How does a small helical protein get a grip on a surface made mostly of loops? This site, on an ATP-binding protein from Bacillota, mixes arginines and acidic groups with aromatic rings and exposed backbone, so a binder must suit charged and oily neighbors at once.

The target sequence is MFYDEITQLIATHREDDWWDFKQEHHNDKAELVHDILCMANNRARRDSYIIFGVEDNTFSILGVENDERRRNQQNIVDILRNISFAGGVRPRIEVQTIIIDSHEIDVLIIKDSFETPFYLEREYRDKLVKNEKSELYGKIVRPYHIYTRVVGKNTAVH

The starting design, an 83-residue minibinder, is MTEEEQNKRVAAAYEKLRYLKRKAGPKRRARLQGLTLALMVRAAGEEPTPQEKRFIPPSLQDLSLEELIAVANGVKENDDDDN

Nothing here was measured in a lab: the structures are computed, and so is the effect of every mutation. Each candidate is built on the current lead, the best design so far, and compared with it. Mutations always refer to the binder.

What does A30E/Q33R do to the starting design? It outperforms it in silico by a wide margin and becomes the current lead. On binder helix 2, Ala30 had no steady contact, whereas Glu30 forms a salt bridge with the target's Arg45. Arg33 gives up the glutamine's hydrogen bond to target Thr116 but still rests on Phe114, and adds a salt bridge to Asp112, a hydrogen bond to the Ser113 backbone and contact with Arg45. The new charge pairs plausibly outweigh having two arginines close together, though the credit cannot be divided yet.

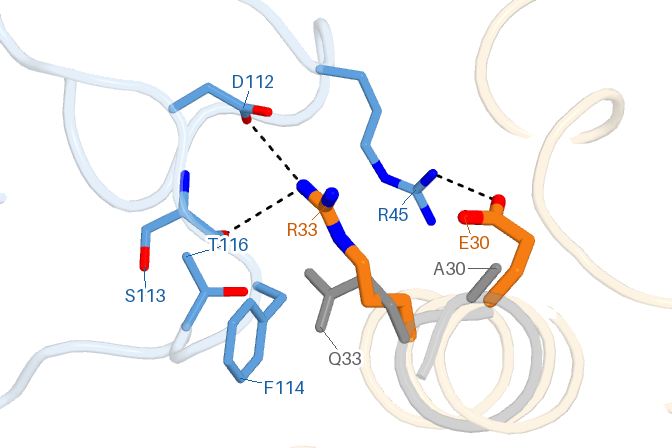
Q33R and A30E beside target Arg45, Asp112, Ser113 and Phe114, with old side chains gray, new ones orange and target residues blue. The close-ups each come from a single predicted structure, whose polar contacts are dashed; the text goes by what most predictions agree on, which may be fewer bonds.

How does E15F/A44D fare? It is expected to hurt, and the lead stands. Asp44 gains a salt bridge to target Arg43 while still touching Val157. On helix 1, however, Phe15 cannot make the glutamate's hydrogen bond to target Tyr119, and binder Ala11 loses its packing on that ring. Binder Arg18 also trades a backbone bond from target Glu115 to Ala86. These disturbances may cost more than the salt bridge returns.

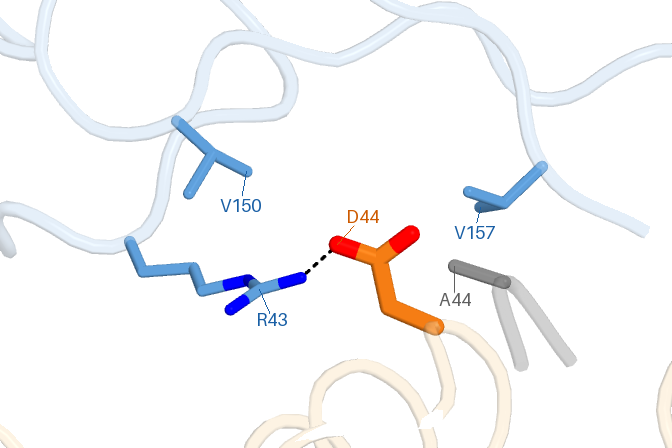
A44D with target Arg43, Val150 and Val157.

What about V10L/Y14H? The predicted effect is neutral, so neither is kept. Leu10 settles against target His158, which valine only grazed. The smaller His14 holds target Pro117 but lacks tyrosine's contacts with Tyr119 and Ile146, and binder Met40 comes off Pro117. Gain and loss may cancel, or neither may matter much.

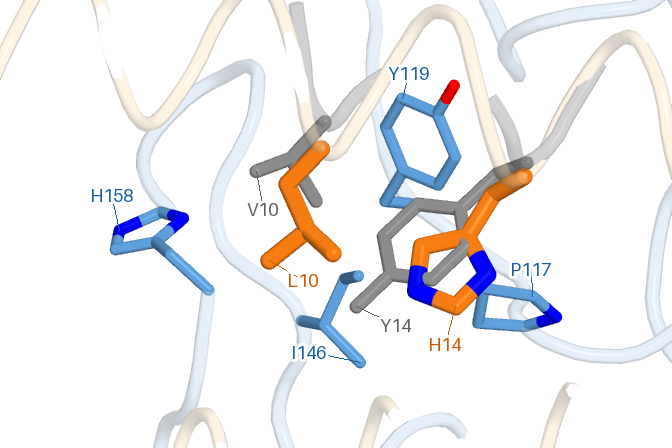
Y14H and V10L with target Pro117, Tyr119, Ile146 and His158.

What follows from M40A/E52S? The pair is predicted to destabilize the complex severely and is dropped. Alanine is too short to reach target Asn41 and Pro117 as Met40 did. On helix 3, Ser52 still touches target Arg43 but has no charge for a salt bridge. Either loss could be responsible.

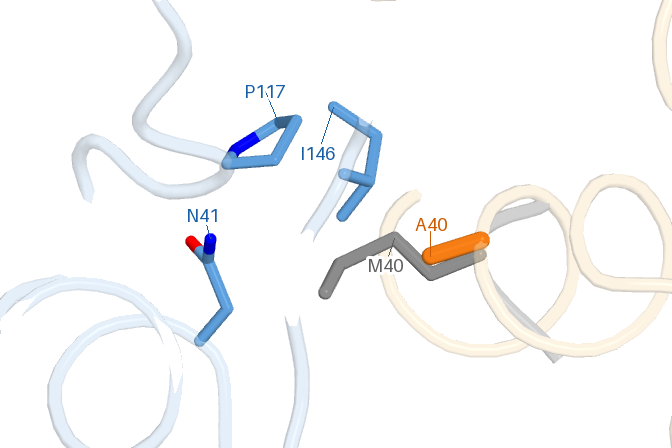
M40A with target Asn41, Pro117 and Ile146.

Where does E30D/A44M land? It runs level with the current lead in silico and is not adopted. The shorter Asp30 still pairs with target Arg45, and Met44 extends alanine's contact with target Val157 to Arg43 and Thr148. Meanwhile, binder Ala11 leaves target Tyr119 and binder Met40 leaves target Asn41, so packing is redistributed without evident benefit.

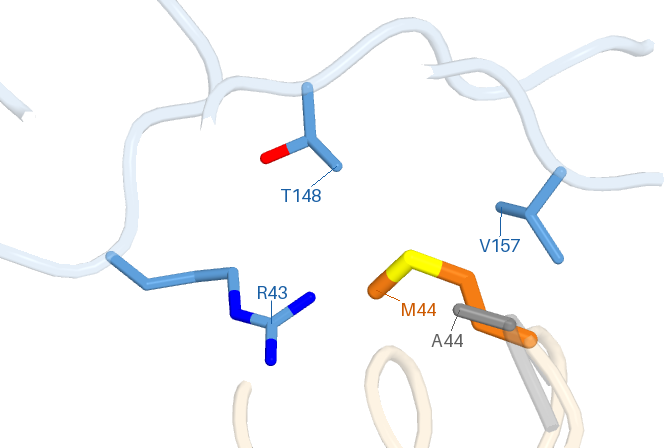
A44M with target Arg43, Thr148 and Val157.

What happens with Y14W/E15T? The predicted effect is negative, and both are discarded. Trp14 keeps target Pro117 and Ile146 but misses Tyr119. Thr15 is too short to preserve the hydrogen bond to that tyrosine, and binder Ala11 slips off it too. Since His14 also lost Tyr119 in a candidate that broke even, suspicion leans toward position 15.

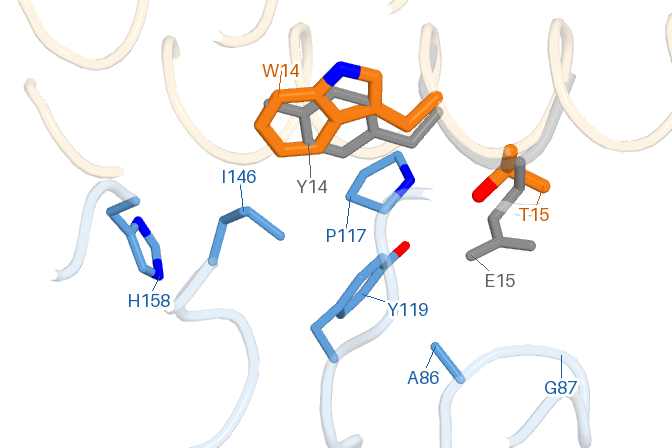
Y14W and E15T with target Pro117, Tyr119 and Ile146.

How does K21F/R33K compare? It underperforms badly in silico and is set aside. The binder cannot be placed reliably, so its new contacts are unknown. Binder Lys21 had lain against target Phe114 and donated hydrogen bonds to the backbone of Phe114 and Thr116. A phenylalanine side chain cannot donate such bonds, a plausible cause, although the simultaneous loss of binder Arg33 may contribute.

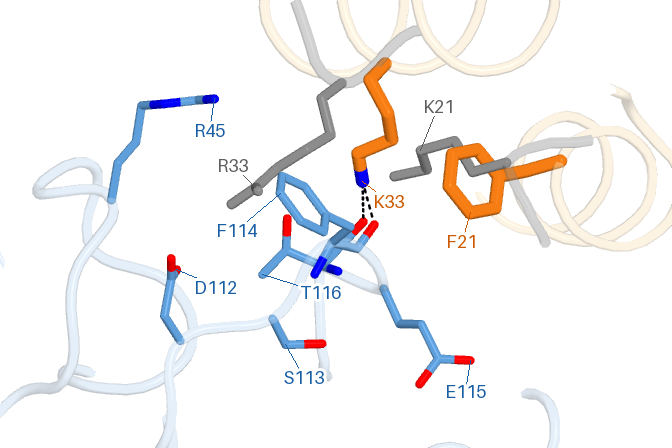
R33K and K21F with target Arg45, Asp112, Phe114 and Thr116.

And R18L/R29Q? This candidate is expected to hurt, leaving the lead unchanged. Gln29 rests on target Phe114 just as arginine did. Leu18 still touches target Glu115, but loses Val89 and the hydrogen bonds to the Glu115 and Pro117 backbone, while binder Ala11 loses target Tyr119. Position 18 is the likelier cause, as leucine has neither arginine's reach nor its donors.

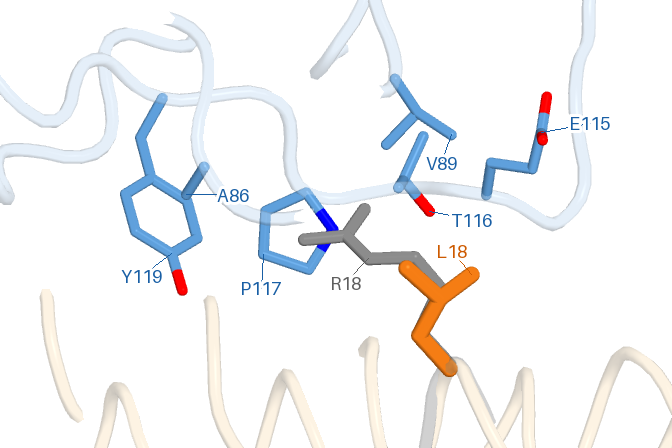
R18L with target Val89, Glu115 and Pro117.

What is the effect of A12K/R33Q? It is predicted to destabilize the complex and goes no further. Position 12 has no steady target contact as either alanine or lysine. Gln33 returns to its original contacts with target Phe114 and Thr116, surrendering Asp112, Ser113 and Arg45. Because binder Glu30 is still present, this suggests that Arg33 supplied at least part of the earlier gain.

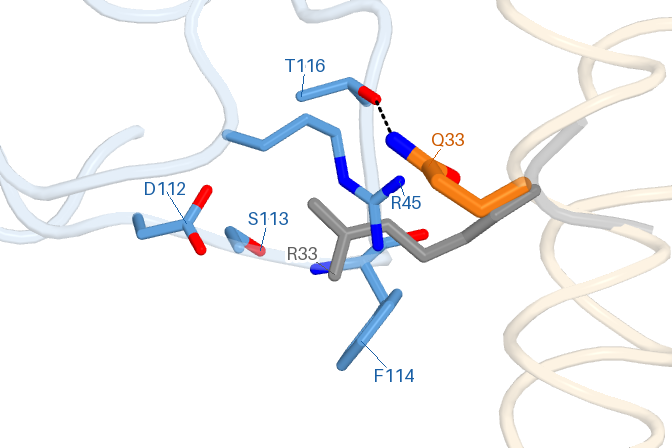
R33Q with target Asp112, Ser113, Phe114 and Thr116.

How does N7Q/R33I do? It underperforms the current lead in silico, so the lead stays. Gln7 moves from asparagine's partner, target His158, to pack on Tyr144 and bond to its backbone. Ile33 retains only target Phe114. A short, oily side chain probably serves poorly between the target's charged Asp112 and Arg45, though the shift at position 7 could also count.

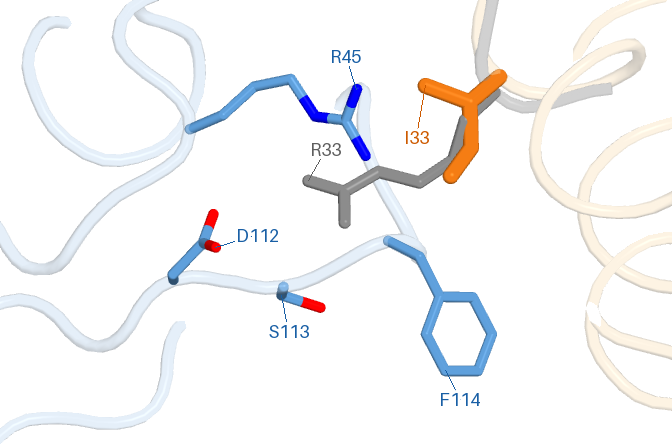
R33I with target Arg45, Asp112, Ser113 and Phe114.

What comes of T36I/E46W? The predicted effect is strongly negative, and the pair is rejected. No trustworthy bound arrangement emerges. Previously, binder Thr36 just brushed target Thr116 and Pro117, and Glu46, in a binder loop, formed a salt bridge with target Arg43. Lost charge or added bulk could be the problem, but contacts cannot decide it.

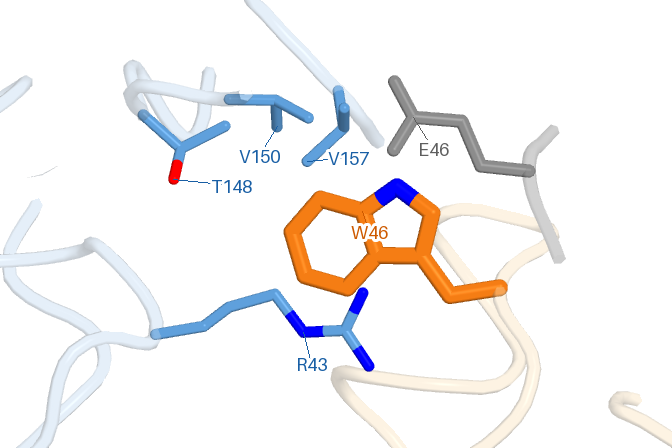
E46W with target Arg43, Thr148, Val150 and Val157.

How about Q6E/V41I? It is expected to help and becomes the current lead. Position 6 has no steady target contact before or after, and Ile41 leans on target Arg43 as valine did. The new contacts arise next door on helix 1, where binder Asn7 bonds to the backbone of target Tyr144 and binder Lys8 packs on that residue. The helix may be seated better, but neither mutation can be singled out.

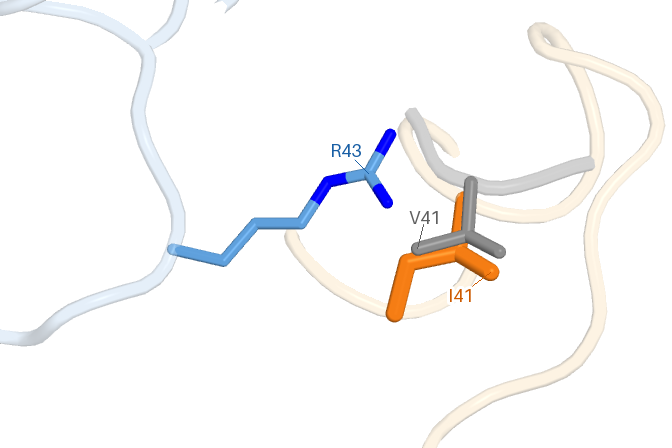
V41I with target Arg43.

What does A13Y/V75L bring? It is predicted to stabilize the complex, and both mutations are carried forward. Neither position 13, on helix 1, nor position 75, in a loop, touches the target steadily before or after. The only contact change is that binder Met40 leaves target Asn41, so the interface does not explain the gain.

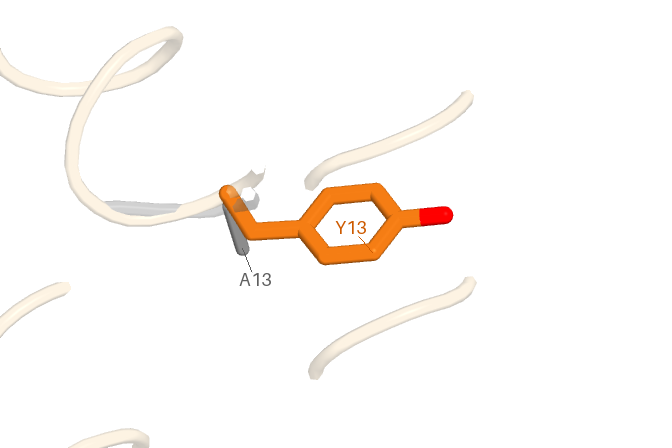
A13Y, with no target residue close enough to be drawn.

Where does E30Y/E52D stand? It is expected neither to help nor to hurt, and the lead is retained. Tyr30 gives up the salt bridge to target Arg45 and hardly reaches it, suggesting that this bridge is dispensable here. Asp52 loses glutamate's packing on target Arg43 but keeps the salt bridge, so charge may matter more than length at position 52.

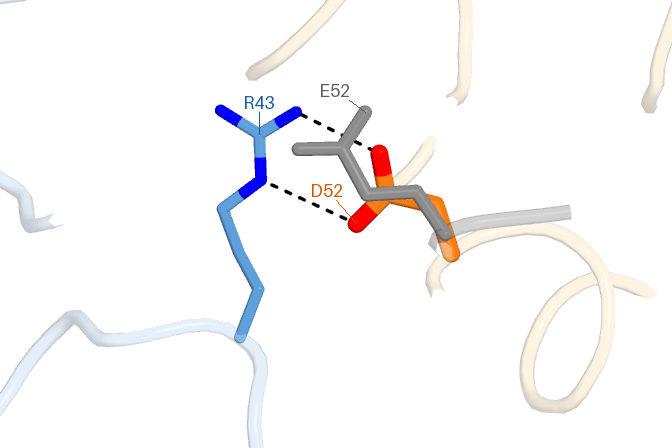
E52D with target Arg43.

What happens under E15D/E52P? The candidate falls far behind in silico and is dropped. Asp15 preserves the hydrogen bond to target Tyr119, whereas Pro52 loses all steady contact, including the bridge to target Arg43. Proline can also distort a helix. Together with the serine and aspartate results, this points toward a need for an acid at position 52.

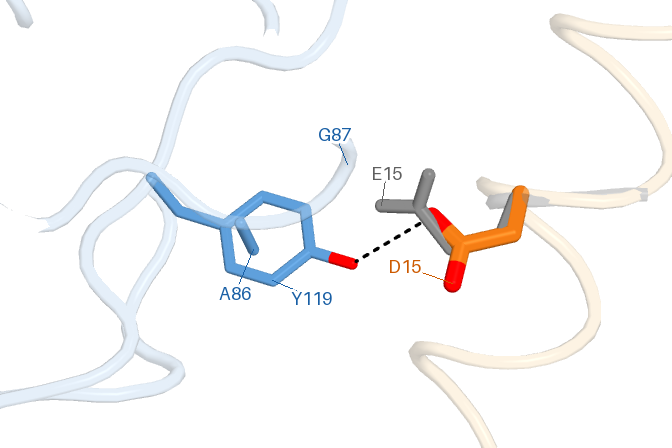
E15D with target Ala86, Gly87 and Tyr119.

How does A11G/R18Q fare? It is expected to hurt considerably, and neither mutation is kept. Gly11 retains its backbone hydrogen bond to target Tyr119 but lacks the methyl group that packed on Tyr119 and Tyr144. Gln18 keeps both bonds to the target backbone yet loses packing on Val89 and Glu115. Hydrogen bonds alone seem insufficient, and glycine's flexibility may also weaken helix 1.

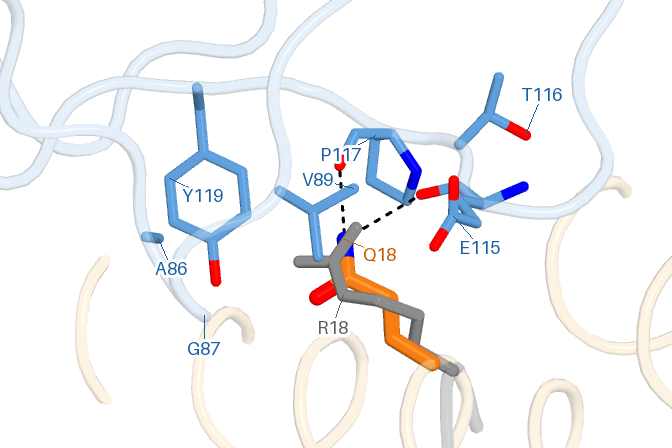
R18Q with target Val89, Glu115 and Pro117.

What does R33K/F55L do? Its predicted effect is about nil, so the lead is unchanged. Leu55 packs on target Arg45 as phenylalanine did. Lys33 stays against target Arg45 and Phe114 but loses the bonds to Asp112 and Ser113. Those bonds therefore look optional, and a long, positive side chain may be enough. This also makes K21F the likelier cause of the earlier K21F/R33K result.

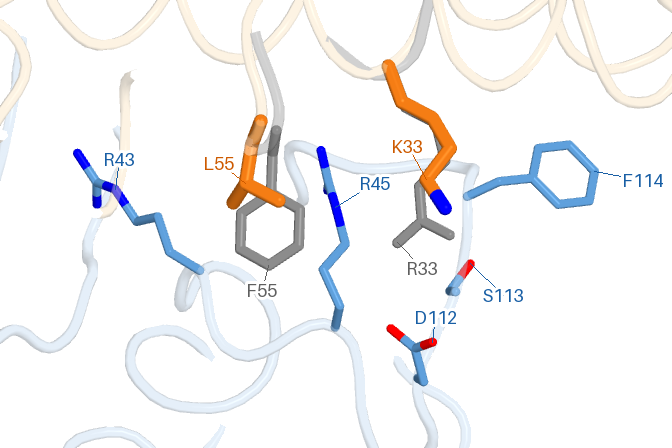
R33K and F55L with target Arg45, Asp112, Ser113 and Phe114.

And K21R/M40R? The pair is predicted to destabilize the complex and is not adopted. Arg21 reproduces lysine's contacts. Arg40 keeps target Pro117, packs on Asn41, and hydrogen-bonds to the Asn41 backbone and Thr148. Elsewhere, binder Asn7 loses its bond to target Tyr144, binder Tyr14 comes off target Tyr119, and binder Arg22 off target Phe114. Fitting in a larger, charged group may push helix 1 out of position.

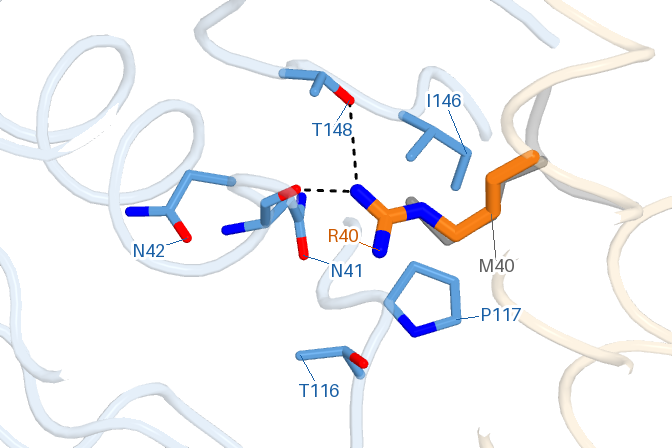
M40R with target Asn41, Pro117 and Thr148.

The best design overall carries Q6E/A13Y/A30E/Q33R/V41I/V75L. It far outperforms the start in silico, with a confidently predicted interface, and its sequence is MTEEEENKRVAAYYEKLRYLKRKAGPKRRERLRGLTLALMIRAAGEEPTPQEKRFIPPSLQDLSLEELIAVANGLKENDDDDN

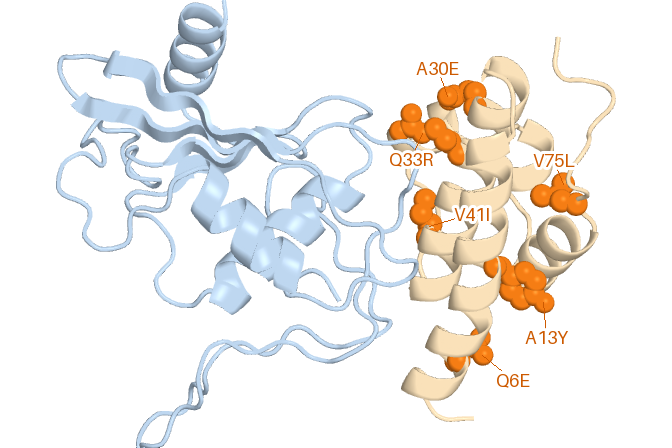
The final complex, with the target pale blue, the binder pale orange and side chains that differ from the start as orange spheres.

So what does this target want from a binder? Mutations came in pairs, so each preference is an inference. On helix 1, the predictions favor Ala11 against the target's Tyr119 and Tyr144, a ring at position 14 over its Pro117, and an acid at position 15 bonded to its Tyr119. They also favor long, basic side chains that both pack and donate hydrogen bonds to the target's loop from Phe114 to Pro117, as binder Arg18 and Lys21 do.

Beyond helix 1, they favor arginine or lysine at position 33 against target Phe114, methionine at 40 against target Pro117, and an acid at 52 paired with target Arg43. Binder positions 30 and 55, beside target Arg45, appear more tolerant.

The predictions argue against glycine at binder position 11, shorter neutral residues at 18 or 33, an aromatic ring at 21, alanine or arginine at 40, serine or proline at 52, and added bulk at 36 and 46 together. They give little reward to new contacts that come at the expense of helix 1's fit.